# Fitting a nanobody to the helical face of Immunity protein 51

A helical surface that mixes alanines with charged residues poses a double problem of recognition. Its methyl groups offer little to grip, while its acids and bases are costly to strip of water. Immunity protein 51 presented such a surface to the nanobody examined here.

Target sequence: MTEAIDHADLAPLSLFDTSPGNYSLILSDNHFAEAADLFEAAGQEVSGYCWDAVAHTAVRVHAPELADRIGGFDPEAGMMCVYGNDEAALRELGLILSGAFHDRAKLAALIEVTDPGDWD

Starting nanobody: QVQLQESGGGLVQAGGSLRLSCAASGNTSNIVASGWYRQAPGKEREFVAGIIRSGGTFYADSVKGRFTISRDNAKNTVYLQMNSLKPEDTAVYYCAVYDVELLYDSDDDSYWGQGTQVTVSS

Computed backbone of the complex, before any changes:
């Protein structure tokens, strides 16, 4: 864990420079309670895997060009994590997810169109 | 391609009730979520209540237990029943809908109404 690239526009997501030329976009479980009811309305117990499913959905429906620019997805129960070597791509995804975090109806819409197979 | 018209606002005494309506017209078949927002003078627009296509509802903490969102699919209309109104509920209330086709766009992913004024006097 090295330095976070702290942009207020991304809050509560964090973008880290994990090694030279490598970045991770993170949402930690201390922020999961605020959307728990939205995930529950869709039959899901909120987790890093739930947010990972939303991140996949956001790429698919909002910014499909990001798919080739993201290195991968590495979620845990307590953390959503998307990584890669393209900081701008991760920042763009972070802005979309931050926007959804702060707009409950937009997040609910992303959850509604999430592929059922992505939930685990 | 979706137009929204809010109605049902007005002046009401504290403790009273109002029912807001948001009638959608145009191509509504791709709407996956709908919501109500409000904006008081000098404040940022804030979320009030939402409903997803599958029927789940969710609310801001400040209105839970007092406001109820519902939908009549035959009329393409979303309602906000507001009970036990307080002066701090005074705002312009906007409805917004989220269209699945706009979710594929990198720009705005929602349609908004022009708003309806709710004024709660003490």
């Amino acid at each position: 864990m090295t330095e976070a690239i702290d942009h207020a526009d991304l809050a509560p997501l964090s973008l880290f420079d994990t090694s030279p030329g490598n970045y991770s976009l993170i949402l930690s479980d201390n922020h999961f309670a605020e959307a728990a009811d939205l995930f529950e309305a869709a039959g899901q117990e909120v987790s890093g895997y739930c947010w990972d499913a939303v991140a996949h959905t956001a790429v698919r429906v909002h910014a499909p060009e990001l798919a080739d620019r993201i290195g991968g997805f590495d979620p845990e129960a307590g953390m959503m994590c998307v990584y890669g070597n393209d900081e701008a791509a991760l920042r763009e995804l972070g802005l979309i997810l931050s926007g959804a975090f702060h707009d409950r109806a937009k997040l609910a819409a992303l959850i509604e169109v999430t592929d059922p197979g992505d939930w685990d | 391609q979706v137009q929204l018209q809010e109605s049902g606002g007005g002046l009401v005494q504290a403790g009273g009730s109002l029912r807001l309506s948001c009638a959608a017209s145009g191509n509504t078949s791709n709407i996956v979520a709908s919501g109500w927002y409000r904006q008081a003078p000098g404040k940022e627009r804030e979320f009030v209540a939402g409903i997803i296509r599958s029927g789940g509802t969710f609310y801001a903490d400040s209105v839970k237990g007092r406001f109820t969102i519902s939908r009549d699919n035959a009329k393409n209309t979303v309602y906000l029943q507001m009970n036990s109104l307080k002066p701090e509920d005074t705002a312009v209330y906007y409805c917004a809908v989220y269209d699945v086709e706009l979710l594929y766009d990198s720009d705005d992913d929602s349609y908004w109404g022009q708003g309806t004024q709710v004024t709660v006097s003490s």

All structures and binding effects were computed, and none was measured. Each design was made from the best so far, called the baseline, and compared with it. Residues are numbered sequentially along each chain, without an antibody scheme.

## CDR3 and CDR1 against the helices

Variant Y98L was predicted to be strongly affinity-lowering. In CDR3, Tyr98 had lain against the target's Ala105, Lys106 and Ala109 and hydrogen-bonded to its Asp103. With leucine, no reliable bound arrangement emerged. Leucine lacks both the flat ring and the hydroxyl, so either loss could have been responsible.

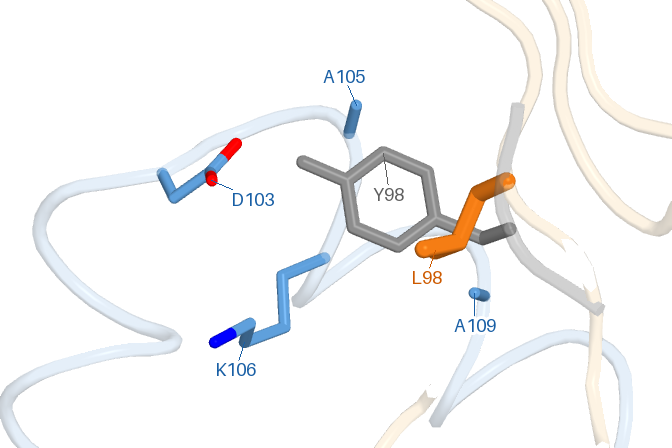
Y98L beside target Asp103, Ala105, Lys106 and Ala109, with the old side chain gray, the new one orange and target residues blue. Each close-up shows one of several predicted models, with close polar atoms joined by dashes; a bond that most other predictions lack is treated as absent in the text.

The Y104H variant was expected to leave the nanobody about as able to bind as before. This CDR3 residue exchanged packing against target Val61 for a backbone hydrogen bond with target His62. The trade appeared even, and tyrosine was retained.

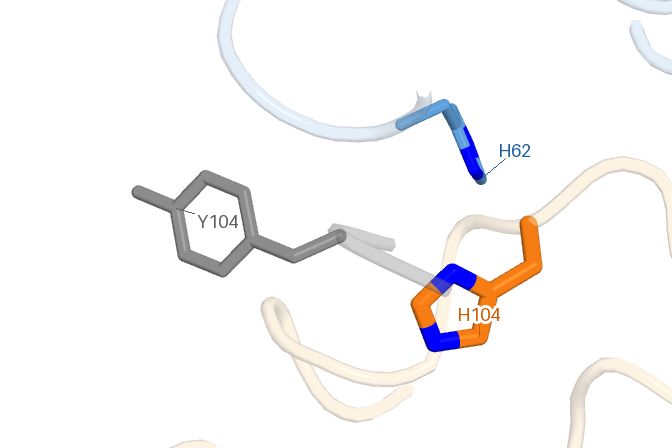
Y104H near target His62, with the old binder laid onto the new pose.

For V32Y, the prediction was much worse binding. Val32 of CDR1 had rested on the target's Ala109 and Val113, whereas the tyrosine variant could not be placed with confidence. A large ring probably did not fit where a compact aliphatic group had sat.

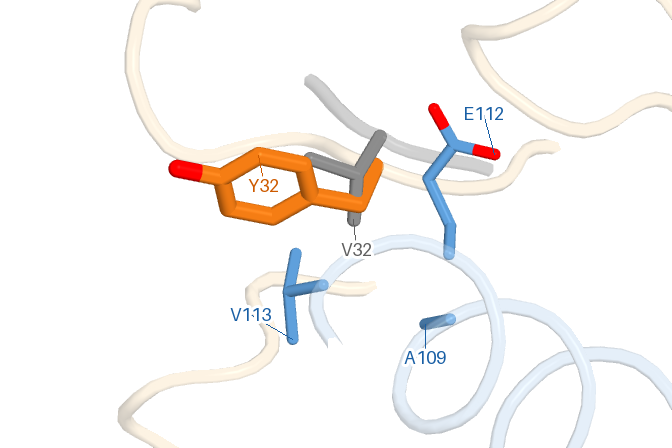
V32Y with target Ala109, Glu112 and Val113.

## The CDR2 flank and a CDR3 ion pair

Computed affinity following F58H turned out far lower. Phe58 of CDR2 had covered target Leu38, Arg104, Ala105 and Ala108, and histidine yielded no dependable complex. Its smaller, more polar ring was presumably a poor substitute for a benzene ring on this largely hydrocarbon patch.

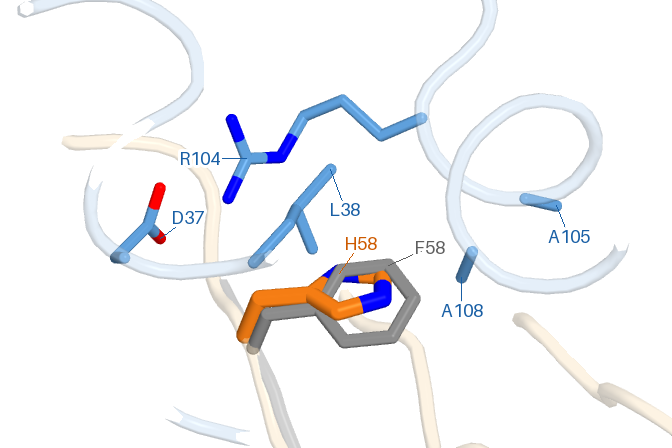
F58H among target Asp37, Leu38, Arg104, Ala105 and Ala108.

Modelled engagement of the target by the G56Y variant persisted essentially unchanged. Glycine in CDR2 had only grazed target Ala41, and tyrosine packed against it. The binder's Tyr104 also gained a backbone hydrogen bond with target His62, but target Glu112 lost its packing with binder Ile52 and its backbone hydrogen bond with Ser54. Gains and losses may have cancelled, and the mutation was not kept.

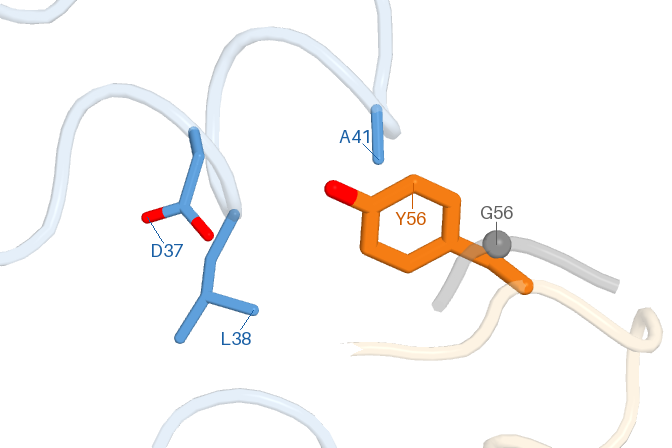
G56Y near target Asp37, Leu38 and Ala41.

Variant D109S was classed by the calculation as roughly affinity-preserving. Asp109 of CDR3 had touched target Lys106 and formed a salt bridge with it, while serine made no lasting contact. The ion pair seemed to contribute little, as is common when attraction barely repays desolvation. The starting nanobody remained the baseline.

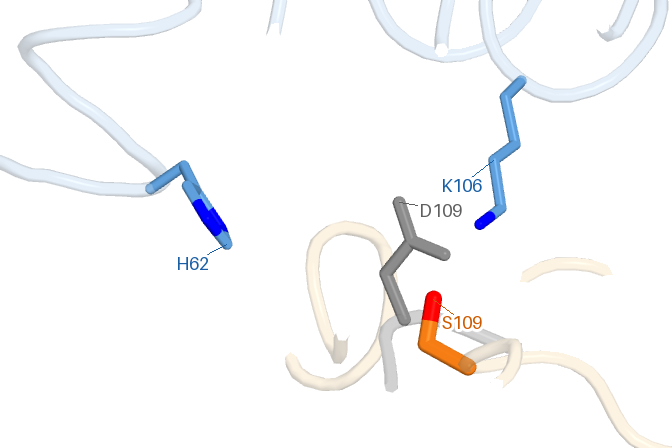
D109S with target His62 and Lys106.

## The alanine patch and neighbouring Glu112

The A33V variant was predicted to leave the nanobody better able to bind. Ala33 of CDR1 had reached only target Ala109, whereas valine spanned Ala105, Ala108 and Ala109. The binder's Ile52 shifted from target Ala108 to Ala42, and its Leu103 gained target Ala109. Alanines leave a helix face low and nonpolar, and valine's added methyl groups plausibly filled the space above them. This design became the baseline.

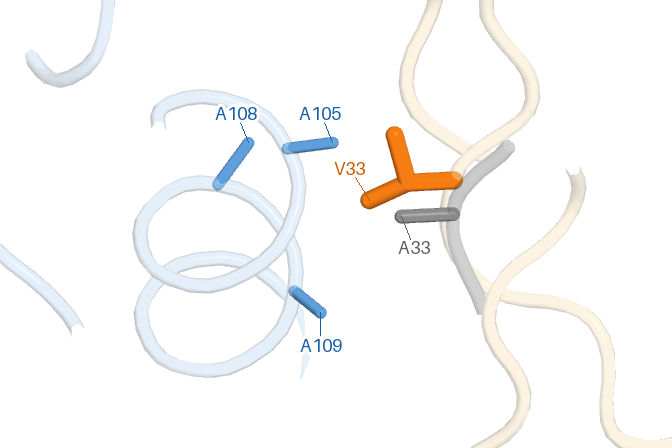
A33V against target Ala105, Ala108 and Ala109.

With S54R, modelled binding came out about the same. Arginine preserved this CDR2 position's backbone hydrogen bond with target Glu112 and added packing and a salt bridge to that residue. Ordering and desolvating a long, charged side chain may have consumed the gain, and serine stayed.

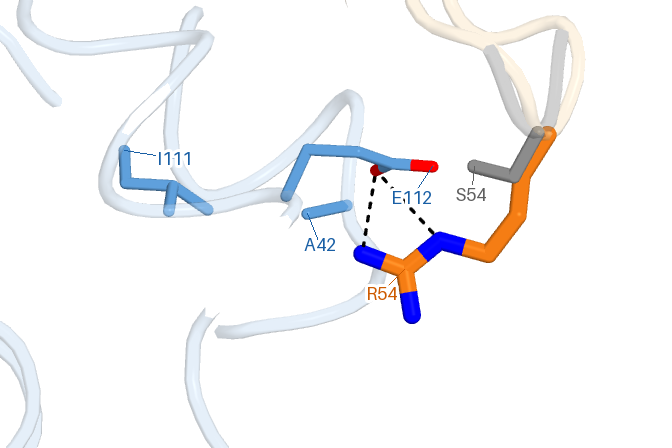
S54R near target Ala42, Ile111 and Glu112.

Predicted affinity following S54Y was lower. Tyrosine leaned on target Glu112 but gave up the backbone hydrogen bond, and the binder's Val32 lost contact with target Val113. Since serine and arginine both supported that bond, the ring may have disturbed the seating of the loop. The mutation was dropped.

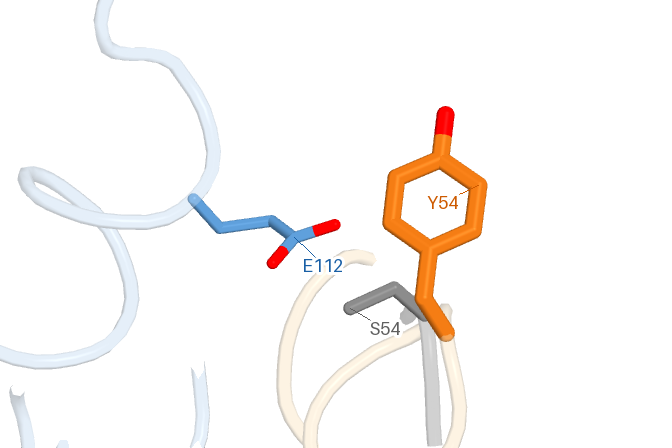
S54Y beside target Glu112.

Engagement by the V33I variant waned in the prediction. Although larger than valine, isoleucine retained only target Ala108 and Ala109 and lost Ala105. The series suggested a narrow steric optimum, with alanine too short and isoleucine too bulky to settle evenly. Valine was kept.

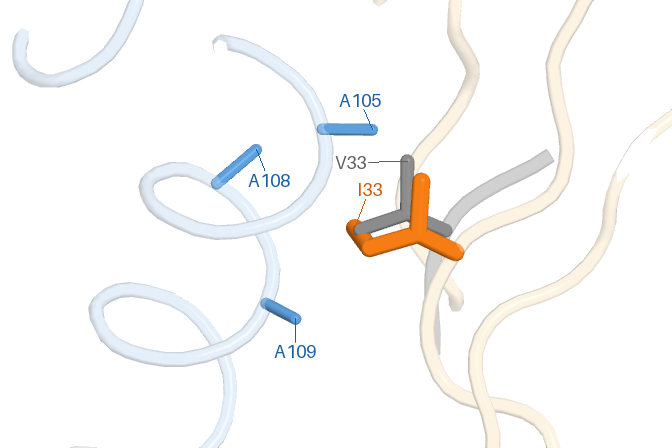
V33I against target Ala105, Ala108 and Ala109.

Variant I52L was computed to be affinity-enhancing. Ile52 of CDR2 had contacted target Ala42 and Glu112, and leucine extended this to Ala41 and Ala108. Nearby, the binder's Arg53 exchanged its salt bridge with Glu112 for a backbone hydrogen bond, and its Phe58 withdrew from target Arg104 and Ala105. Because leucine and isoleucine are isomers, shape was the likely cause: branching farther from the backbone seemed to suit the space between the helices. I52L joined A33V in the baseline.

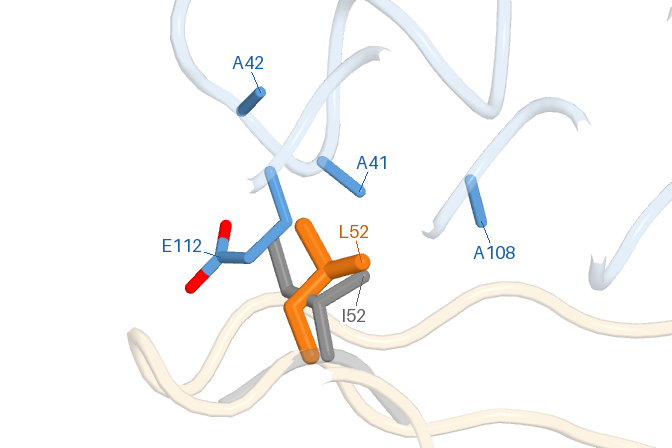
I52L among target Ala41, Ala42, Ala108 and Glu112.

## CDR3 near Lys106 and His62 of the target

The D109Y variant was expected to bind about as well as the baseline. The binder's aspartate had paired with target Lys106 but also lay near the like charge of target Asp103. Tyrosine merely brushed Lys106, and packing lapsed between binder Arg53 and target Glu112 and between binder Leu103 and target Ala109. As with serine, the charge appeared dispensable, perhaps because repulsion offset attraction. The mutation was not adopted.

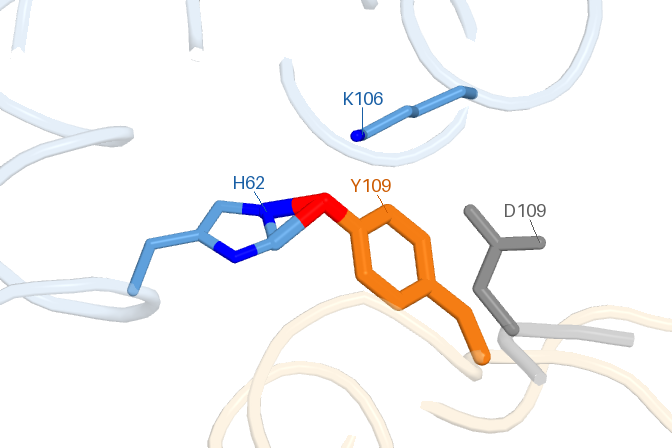
D109Y with target His62 and Lys106.

For Y104F, the predicted result was little change in binding. The binder's tyrosine had touched target Val61, and phenylalanine reached His62 and Leu110 as well. The wider contact did not explain the flat outcome, although the histidine result also suggested a tolerant position. The baseline stood.

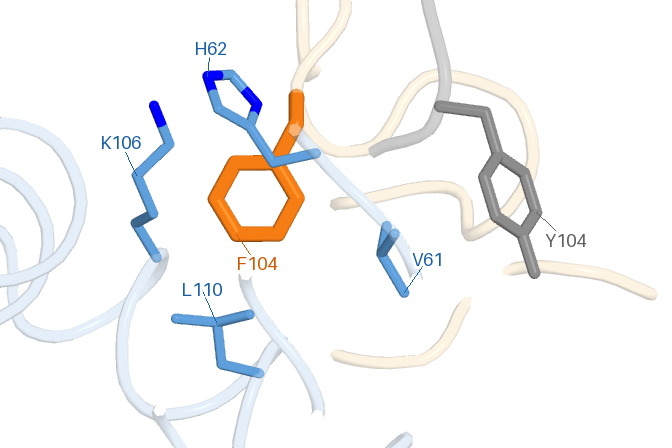
Y104F near target Val61, His62, Lys106 and Leu110, with the old binder laid onto the new pose.

## CDR2 between Asp37 and Glu112 of the target

Modelled affinity following F58Y turned out higher. Phenylalanine had sat on target Leu38 and Ala108, while tyrosine lay along Asp37, Leu38 and Ala41. The binder's Tyr98 gained packing on target Lys106 and Ala109, and its Asp109 lost both packing and salt bridge to Lys106. No hydrogen bond appeared for the new hydroxyl, so the benefit may have come from reseating the ring and the surrounding interface. F58Y was carried forward.

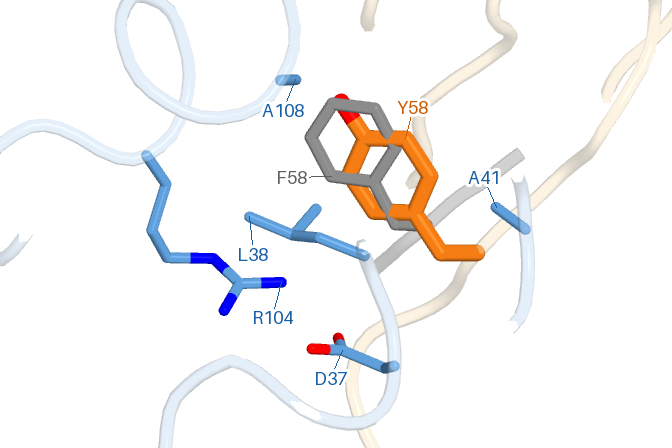
F58Y among target Asp37, Leu38, Ala41, Arg104 and Ala108.

Predicted engagement by the R53S variant held about steady. Serine kept this CDR2 position's backbone hydrogen bond with target Glu112 and replaced arginine's packing with another hydrogen bond. A positive charge therefore seemed unnecessary here, but with no gain the baseline retained arginine.

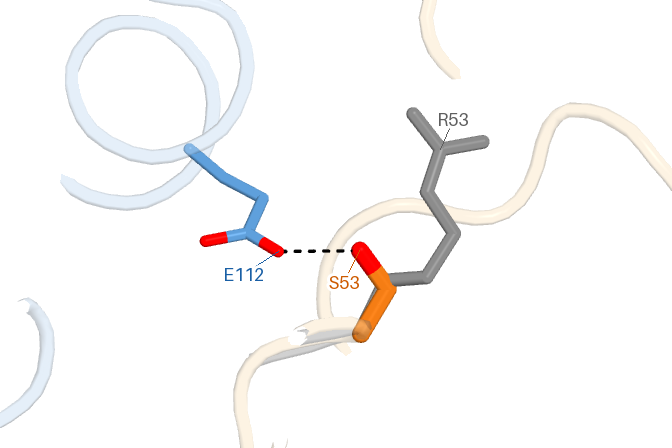
R53S beside target Glu112.

Variant Y58L was predicted to lower affinity sharply. Of tyrosine's target partners, leucine held only Leu38. The binder's Leu52 also lost target Ala41 and Ala42, and its Val32 lost target Glu112. New hydrogen bonds from binder Tyr37 and Tyr98 to target Asp103 did not compensate, nor did packing of binder Tyr104 on target His62. Together with F58H, this implied a need for a six-membered aromatic ring, and tyrosine was retained.

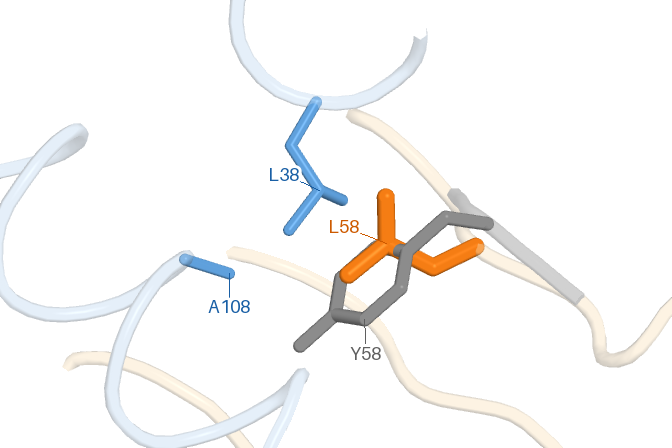
Y58L near target Leu38 and Ala108, with the old binder laid onto the new pose.

## The interface as a whole

The best design was A33V/I52L/F58Y. It was predicted to bind far better than the starting nanobody, and its interface was modelled with confidence.

Final nanobody: QVQLQESGGGLVQAGGSLRLSCAASGNTSNIVVSGWYRQAPGKEREFVAGILRSGGTYYADSVKGRFTISRDNAKNTVYLQMNSLKPEDTAVYYCAVYDVELLYDSDDDSYWGQGTQVTVSS

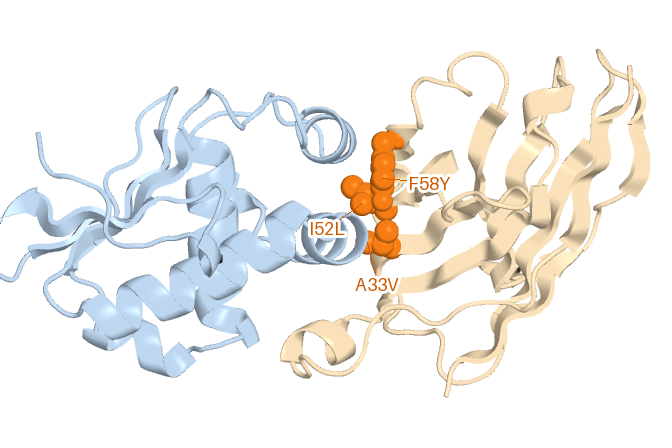
The final complex, with the target pale blue, the binder pale orange and the side chains of A33V/I52L/F58Y as orange spheres.

The predictions favored closely fitted nonpolar side chains over the target's alanines. On the binder, that meant a compact residue such as valine at 32, valine at 33 over target Ala108 and Ala109, and leucine at 52 bridging target Ala41, Ala42 and Ala108. They also favored tyrosine at 58 along target Asp37, Leu38 and Ala41, tyrosine at 98 across target Ala105, Lys106 and Ala109, and residues at 53 and 54 that preserved backbone hydrogen bonding with target Glu112.

Binder positions 104 and 109 tolerated the replacements tried, and salt bridges brought no evident predicted advantage. The changes to avoid were leucine in place of the rings at 58 or 98, histidine at 58, a bulky ring at 32 or 54, and growth beyond valine at 33.